Q: The target is a bacterial tyrosine specific protein phosphatases domain-containing protein, with this sequence: MNGDKDLSLRWLIPEKIAASHLPSEEDLKEWKRLGINSIVNLLDGWHGKTVAKWERFYGFKVLHVEIEDMSVPTFDELLYIVRWIKSEIEAKRKIIVHCYAGIGRTGTILTAYLLLNGKSLNQALNMAKKIGSLPQSFSQLKMLESLEKMIIEGKVEL

The starting nanobody, numbered sequentially along its chain, is: QVQLVESGGGLVQPGGSLRLSCAASGSISRFNITGWYRQAPGEQRESVASMAGSTVTLYADSVKGRFTISRDNAKNTVALQMNSLKPEDTAVYYCHAILVRRGRVYNYWGQGTQVTVSS

Predicted structure:
Amino acid sequence: MNGDKDLSLRWLIPEKIAASHLPSEEDLKEWKRLGINSIVNLLDGWHGKTVAKWERFYGFKVLHVEIEDMSVPTFDELLYIVRWIKSEIEAKRKIIVHCYAGIGRTGTILTAYLLLNGKSLNQALNMAKKIGSLPQSFSQLKMLESLEKMIIEGKVEL
Amino acid sequence: QVQLVESGGGLVQPGGSLRLSCAASGSISRFNITGWYRQAPGEQRESVASMAGSTVTLYADSVKGRFTISRDNAKNTVALQMNSLKPEDTAVYYCHAILVRRGRVYNYWGQGTQVTVSS
């Protein structure tokens, strides 16, 4: 592994969706070089607003949804994020999802994406684990369990 | 291993100016985000200004047009120029920085410098 560049992007689905920690300037430049166009930024607070403005300055299309650390979005926000990701992939764009560490909040969104694209919760969590982006809190896991139940019951779909 | 040290605080009359400086003991040129926060007695710490890399700035509405954040690469410092100071600007001002390196995120705070705006 190249030590200075390793672990910045962890591809959940190659050439489509990756996870990341909070980007550096070098990360943003590398992402542009790799043809990445779209970012889901989950950072809350002042840091989130500053980073979103920075990402847009570099020309990324940014969906910024503030989620507190260890917390969950609203159900409506979750569906909006996943549908936005689907729309970007259908437009042939590559997407990065990030929060601060790229683990809990990022993992929650990525797991939800997989559930809404036909994976079971166990399958989705295993995929997220392989890239190091697992949900980290009880509320995050409970939301995903509830989402899986709703999908099975036919109450929600993409 | 970055340490942040603020300077430039003090007592000033309303309408006056101060320039705060934040010196870093490490590789400040690679900071992802630098910024200034403040905390008045009995209040929560609030954001004042931030800079991402060297290109993007964000200011609190209460200071916009009066305060300017800047970076001096030659001195390895981040500064906050505060003009048209008001009693409401009285607070301890903290320098803050975020460094992302090799997949790790490092969060640094200074010890604070007092700014008092009073007649």
């Amino acid at each position: 592994m190249n030590g200075d560049k390793d672990l910045s992007l962890r591809w959940l689905i190659p050439e489509k969706i990756a996870a990341s920690h909070l980007p550096s300037e070098e990360d943003l430049k590398e992402w542009k070089r790799l043809g990445i166009n779209s970012i889901v930024n989950l950072l809350d607070g002042w840091h989130g607003k500053t980073v979103a403005k920075w990402e847009r300055f570099y020309g990324f299309k940014v969906l910024h949804v503030e989620i507190e650390d260890m917390s969950v979005p609203t159900f409506d926000e979750l569906l909006y994020i996943v549908r936005w990701i689907k729309s970007e992939i259908e437009a042939k764009r590559k997407i990065i999802v990030h929060c601060y560490a790229g683990i809990g909040r990022t993992g929650t969104i990525l797991t939800a994406y997989l559930l809404l694209n036909g994976k079971s919760l166990n399958q989705a969590l295993n995929m997220a684990k392989k890239i190091g982006s697992l949900p980290q809190s009880f509320s995050q896991l409970k939301m995903l369990e509830s989402l899986e139940k709703m999908i099975i019951e036919g109450k929600v779909e993409l | 291993q970055v340490q942040l040290v603020e300077s430039g605080g003090g007592l000033v009359q309303p309408g006056g100016s101060l320039r705060l400086s934040c010196a870093a003991s490490g590789s400040i040129s690679r900071f992802n985000i630098t910024g200034w926060y403040r905390q008045a007695p009995g209040e929560q710490r609030e954001s004042v200004a931030s800079m991402a890399g060297s290109t993007v700035t964000l200011y609190a509405d209460s200071v916009k047009g009066r305060f300017t954040i800047s970076r001096d690469n030659a001195k390895n410092t981040v500064a906050l120029q505060m003009n048209s100071l008001k009693p409401e600007d009285t607070a301890v001002y903290y320098c803050h920085a975020i460094l992302v390196r090799r997949g790790r995120v490092y969060n640094y705070w200074g010890q604070g410098t007092q700014v008092t705006v009073s007649s």

A: Every structure and every effect on binding here is a computed prediction, not a measurement.

Q: Is the target predicted to be bound less tightly after A52Y?

A: Yes, much less tightly. The binder's Ala52, in CDR2, rests against the target's Trp54. With tyrosine there, no reliable bound arrangement emerges, which suggests that a spot suited to a methyl group cannot take a ring.

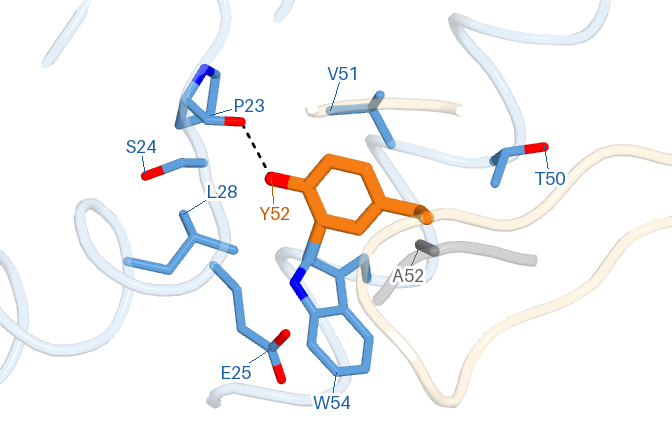
A52Y near the target's Thr50, Val51 and Trp54, with the old side chain gray, the new one orange and target residues blue. These views use one predicted model apiece and draw its polar contacts as dashes; the text counts only contacts that most of the models share.

Q: Is predicted binding impaired by T55E with I98F?

A: Yes, severely. The binder's Thr55, in CDR2, hydrogen-bonds to the target's Trp54 and lies against Phe57, while Ile98, in CDR3, contacts the target's His47. The candidate has no dependable pose. A charge beside aromatic rings or extra bulk at His47 could be responsible, but the two cannot be separated.

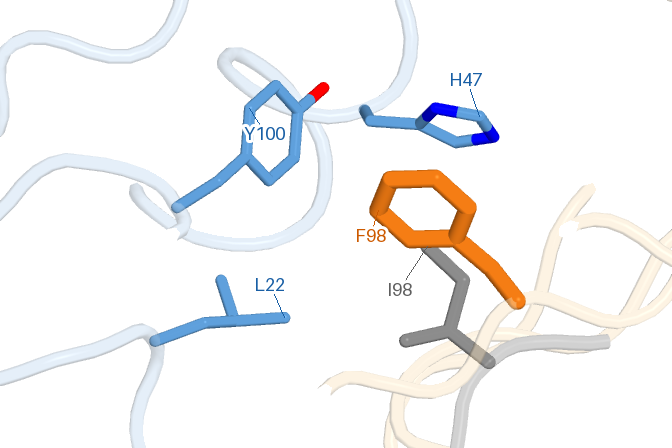
I98F with the target's Leu22, His47 and Tyr100.

Q: What are A52G and T55S together likely to do to binding?

A: Likely diminish it. Gly52 replaces alanine's packing on the target's Trp54 with a backbone hydrogen bond. Ser55 loses threonine's hydrogen bond to that tryptophan and only grazes Phe57. The binder's Ser50 and Ile98 pick up contacts with the target's Trp46 and Tyr100, respectively, but these apparently do not make up for trimming two methyl groups beside an aromatic patch.

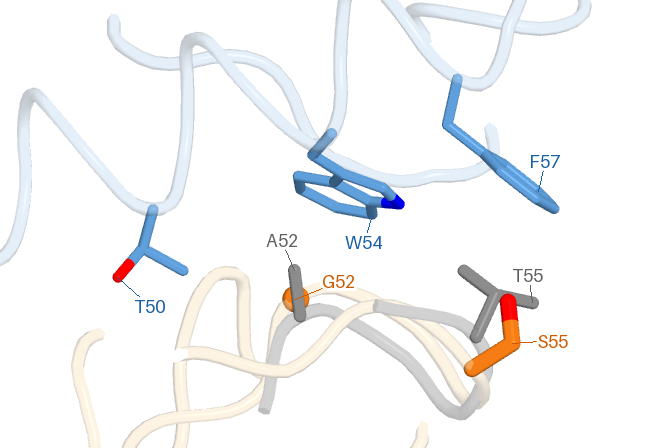
T55S and A52G with the target's Thr50, Trp54 and Phe57.

Q: True or false: a candidate with N32E and G103P is expected to outperform the best design so far in binding the target.

A: True, and both mutations are carried forward. In CDR1, Asn32 hydrogen-bonds to the backbone of the target's Pro23 and touches Ser24. Glu32 gives up that bond, keeps Ser24 and reaches Trp54. In CDR3, position 103 only brushes the target's His21 either way, but the binder's Arg102 gains contact with the target's Ser8 and a salt bridge to Asp27, and Val105 settles against His21. Longer reach at 32 or a loop stiffened by proline could each contribute.

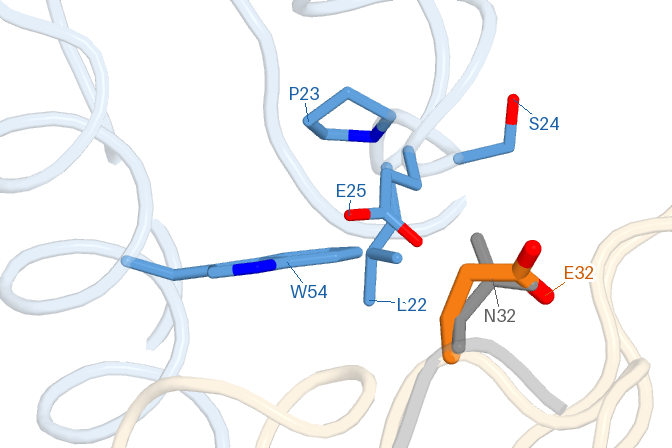
N32E with the target's Pro23, Ser24, Glu25 and Trp54.

Q: Would the T34V candidate be preferred over the best design so far for engaging the target?

A: Yes, it is predicted to bind better, so Val34 stays. Neither residue at this CDR1 position makes lasting contact with the target, but its neighbors gain: Glu32 hydrogen-bonds to the backbone of the target's Glu25, and Ile33 meets Trp54. Exchanging a hydroxyl for a methyl may help position the loop.

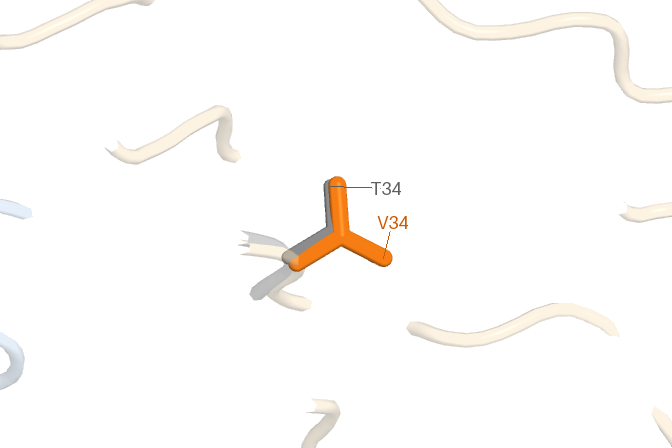
T34V, with no target residue near enough to draw.

Q: Will the modelled hold on the target be looser after L99I?

A: No, tighter, and Ile99 is kept. This CDR3 position has no consistent target contact before or after. Nearby, however, the binder's Ile98 now reaches the target's Leu22, and Asn107 hydrogen-bonds to the target's Tyr100. Isoleucine branches close to the backbone and favors an extended chain, which may steady the loop.

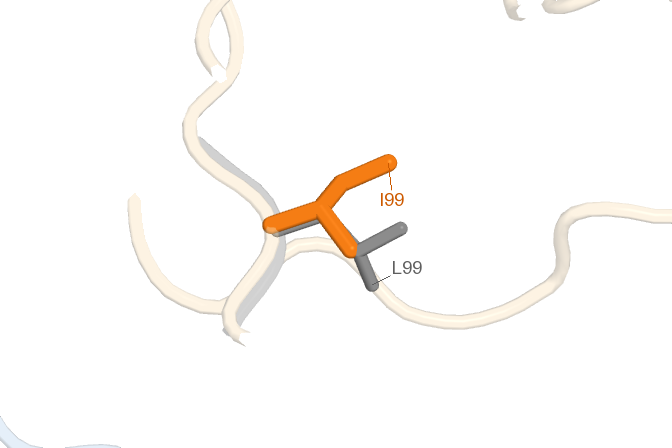
L99I, with no target residue within drawing range.

Q: Is binding impaired by A52F?

A: Yes, the prediction is a heavy loss. Alanine's fit against the target's Trp54 gives way to a complex that cannot be placed with confidence. Phenylalanine lacks tyrosine's hydroxyl and fares similarly, pointing to ring size as their shared problem.

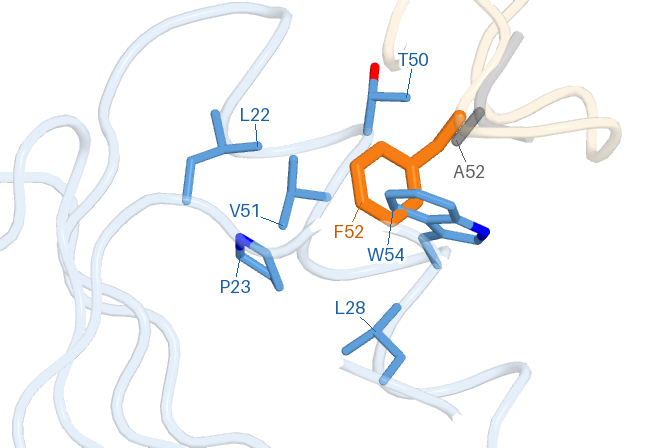
A52F, laid onto the earlier design's pose, with the target's Thr50, Val51 and Trp54.

Q: What is G53L with L58D likely to do to binding?

A: Likely diminish it greatly. In the binder's CDR2, Gly53 skims the target's Glu25 and Trp54, and Leu58 lies against Trp46 and Lys49. The candidate finds no convincing pose. Leucine may crowd the space glycine leaves, or aspartate may be a poor partner for tryptophan despite the nearby lysine. Neither mutation is tested alone.

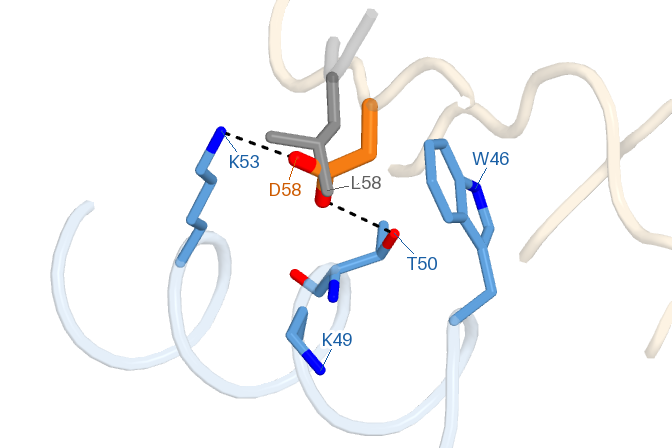
L58D with the target's Trp46, Lys49, Thr50 and Lys53.

Q: True or false: the T57A candidate would bind the target better than the best design so far.

A: False, it is predicted to underperform. The binder's Thr57, in CDR2, uses its backbone to hydrogen-bond to the target's Lys53, and alanine keeps that bond. The contacts therefore do not explain the loss, though threonine's preference for an extended strand might.

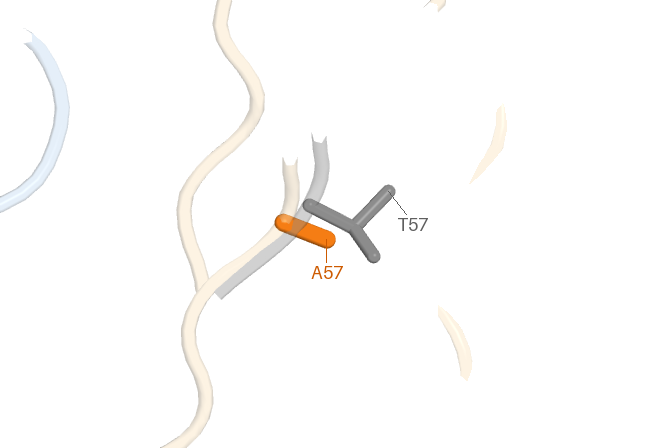
T57A, shown without target residues because none is close enough.

Q: Would a candidate with V56M and I98M be preferred over the best design so far?

A: No, the existing design is expected to bind far better. Val56, in CDR2, nestles against the target's Lys53, Trp54 and Phe57, and Ile98 contacts the target's Leu22 and His47. With both methionines, the pose becomes unreliable. Methionine is also hydrophobic, so at least one site probably depends on a compact, branched shape.

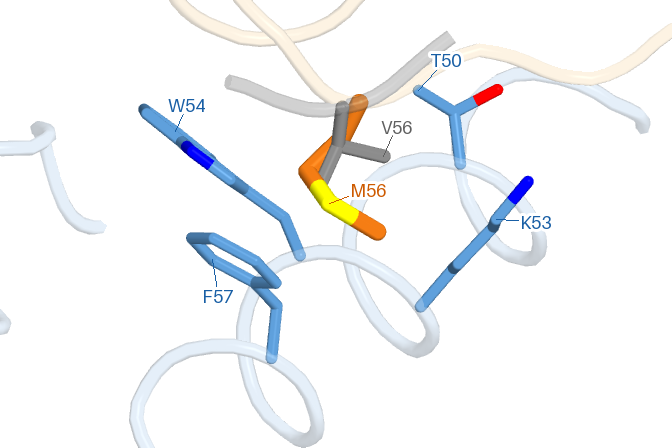
V56M with the target's Thr50, Lys53, Trp54 and Phe57.

Q: Is the target expected to be bound less tightly after R101S and Y106P?

A: No, more tightly, and both are carried forward. In CDR3, position 101 has no stable target contact as arginine or serine, and position 106 only grazes the target's Tyr100 as tyrosine or proline. The gains are again indirect: the binder's Ile98 now rests on that tyrosine, and the backbone of Val105 hydrogen-bonds to it. Proline may hold the loop in a useful shape, though the serine could matter too.

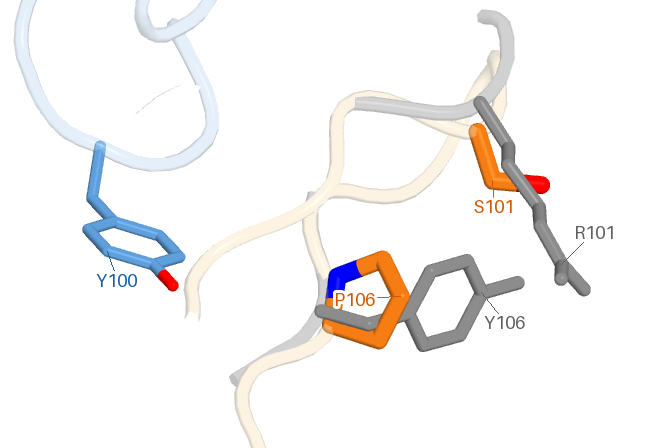
Y106P and R101S with the target's Tyr100.

Q: Is computed binding impaired by Y59L?

A: Yes, badly. The binder's Tyr59, at the end of CDR2, makes only glancing contact with the target's Trp46, yet leucine leaves no trustworthy pose. So little contact cannot account for the drop; the tyrosine may support the nanobody's own structure.

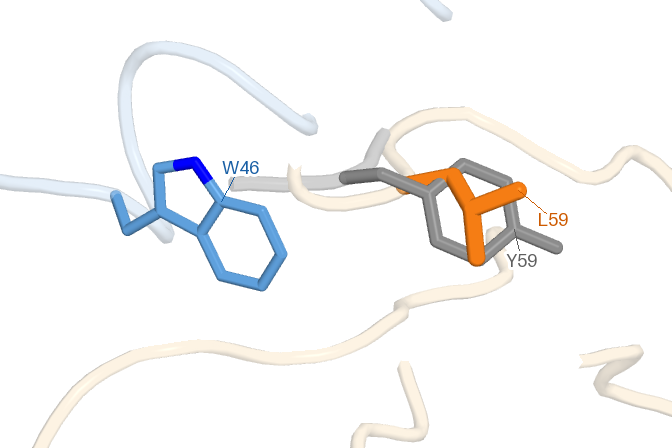
Y59L with the target's Trp46.

Q: What is A52R with P103T likely to do to binding?

A: Likely diminish it sharply. Ala52 sits on the target's Trp54, Pro103 just brushes the target's His21, and without them no clear binding arrangement appears. A long, charged arginine fits the pattern of large residues faring poorly at 52, although losing the CDR3 proline may contribute.

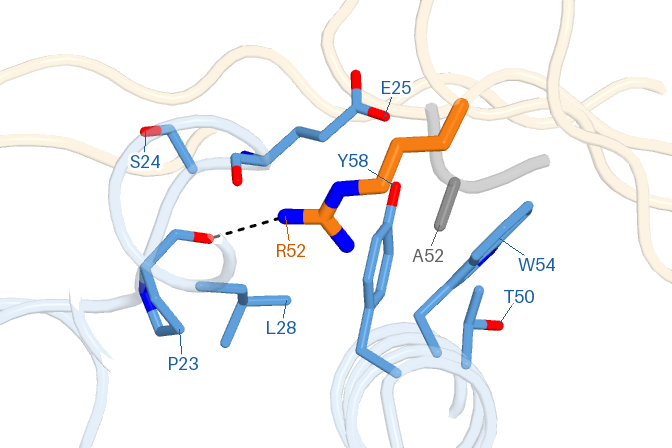
A52R with the target's Glu25, Thr50, Trp54 and Tyr58.

Q: True or false: the E32R candidate is predicted to outperform the best design so far.

A: False, it falls far short. Glu32 contacts the target's Ser24 and Trp54 and hydrogen-bonds to the backbone of Glu25. Arg32 keeps only Ser24, turning to Leu22 for packing and a backbone hydrogen bond. The binder's Ile33 leaves the target's Thr50 and Trp54, and framework Tyr37 leaves Trp46, both moving to His47. Arginine cannot replace glutamate as a hydrogen-bond acceptor and seems to shift this whole face.

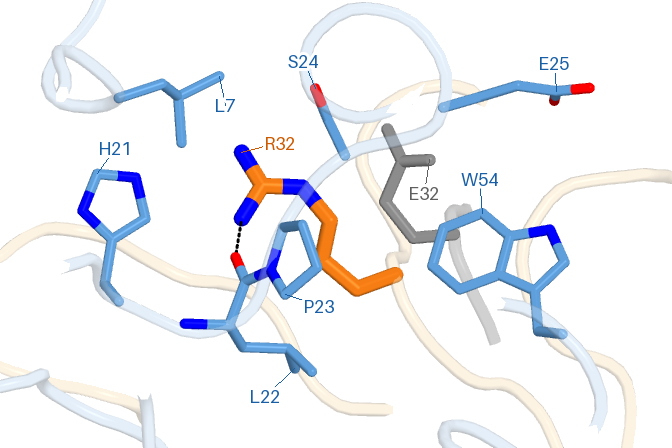
E32R with the target's Leu22, Ser24, Glu25 and Trp54.

Q: Would a candidate with E32V and S50A be preferred for engaging the target?

A: No, the best design so far is predicted to bind better. Val32 keeps the target's Ser24 and Trp54 and adds Leu22, but cannot hydrogen-bond to Glu25. In CDR2, Ser50 touches and hydrogen-bonds to both Trp46 and Thr50 of the target, whereas alanine merely touches Thr50. The binder's Ile33 again slips from Thr50 and Trp54 to His47, and Tyr37 loses Trp46. The missing polar anchors are a plausible cause, with each mutation's share unknown.

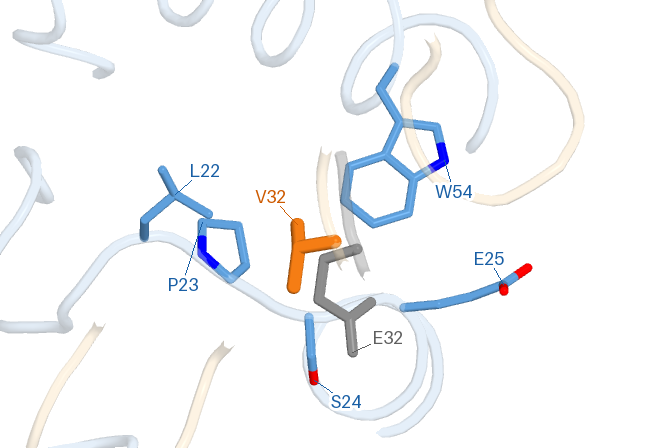
E32V with the target's Leu22, Ser24, Glu25 and Trp54.

Q: Will the target be bound less tightly after A52S?

A: Yes, far less tightly in the prediction. Serine still contacts the target's Trp54, but the binder's Ile33 trades the target's Thr50 and Trp54 for Leu22. Even one added hydroxyl seems unwelcome, so position 52 appears sensitive to polarity as well as size.

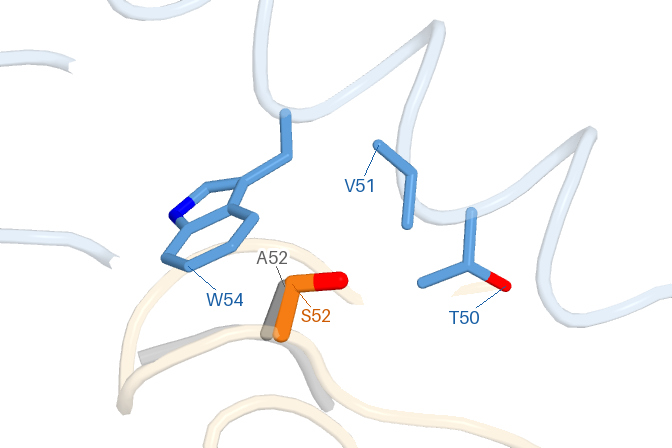
A52S with the target's Thr50, Val51 and Trp54.

Q: Is binding impaired by I33Y?

A: No, it is predicted to be roughly preserved, and Ile33 stays. In CDR1, isoleucine lies against the target's Thr50, Val51 and Trp54. Tyrosine keeps Thr50 and exchanges the other two for Trp46 and His47, apparently an even trade along the same helical surface.

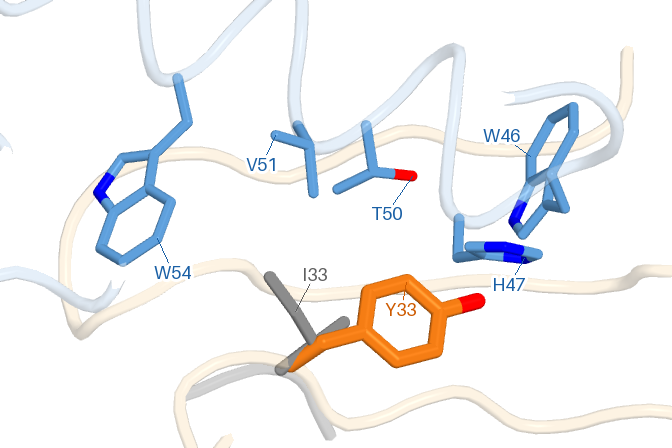
I33Y with the target's Trp46, His47, Thr50, Val51 and Trp54.

Q: Which design is best overall?

A: The one combining N32E, T34V, L99I, R101S, G103P and Y106P. It is predicted to bind far better than the starting nanobody, with a confidently modelled interface. Its sequence is: QVQLVESGGGLVQPGGSLRLSCAASGSISRFEIVGWYRQAPGEQRESVASMAGSTVTLYADSVKGRFTISRDNAKNTVALQMNSLKPEDTAVYYCHAIIVSRPRVPNYWGQGTQVTVSS

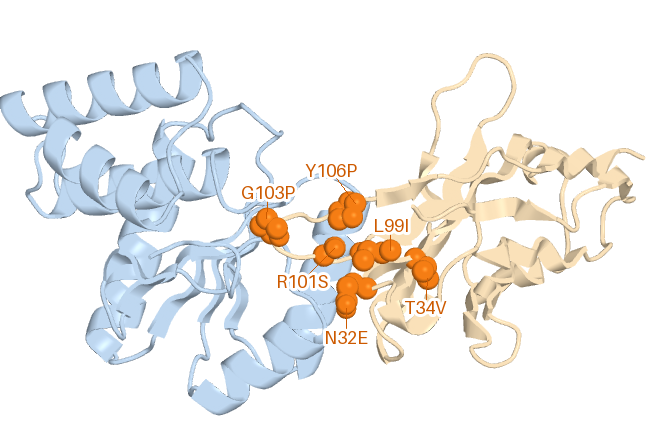
The final complex, with the target pale blue, the binder pale orange and side chains that differ from the start as orange spheres.

Q: What does this target want from a binder?

A: The predictions favor a close fit to the target's helical face from Trp46 to Phe57. Around its Trp54 and Phe57, that means compact binder residues: a small, nonpolar Ala52, with Thr55 and Val56. The target's Trp46 is covered by the binder's Leu58 and framework Tyr37 and Ser47, while Ser50 supplies a small hydroxyl for hydrogen bonds to Trp46 and Thr50. Position 33 accepts isoleucine or tyrosine, and glutamate is favored at 32, where it bonds to the backbone of the target's Glu25.

In CDR3, the binder's branched Ile98, Val100 and Val105 cover the target's Leu22 and its surroundings. Arg102 pairs with the target's Asp27, and Asn107 and the Val105 backbone hydrogen-bond to the target's Tyr100. Residues with little or no contact matter too: Val34, Ile99, Thr57 and Tyr59 are each favored over the alternative tried, while Pro103, Ser101 and Pro106 are supported only as parts of paired mutations.

The predictions argue against a ring or a hydroxyl at 52 and against arginine at 32. They also counsel caution with acidic residues at 55 or 58 and longer or bulkier ones at 53, 56 or 98, although those losses come only from paired mutations.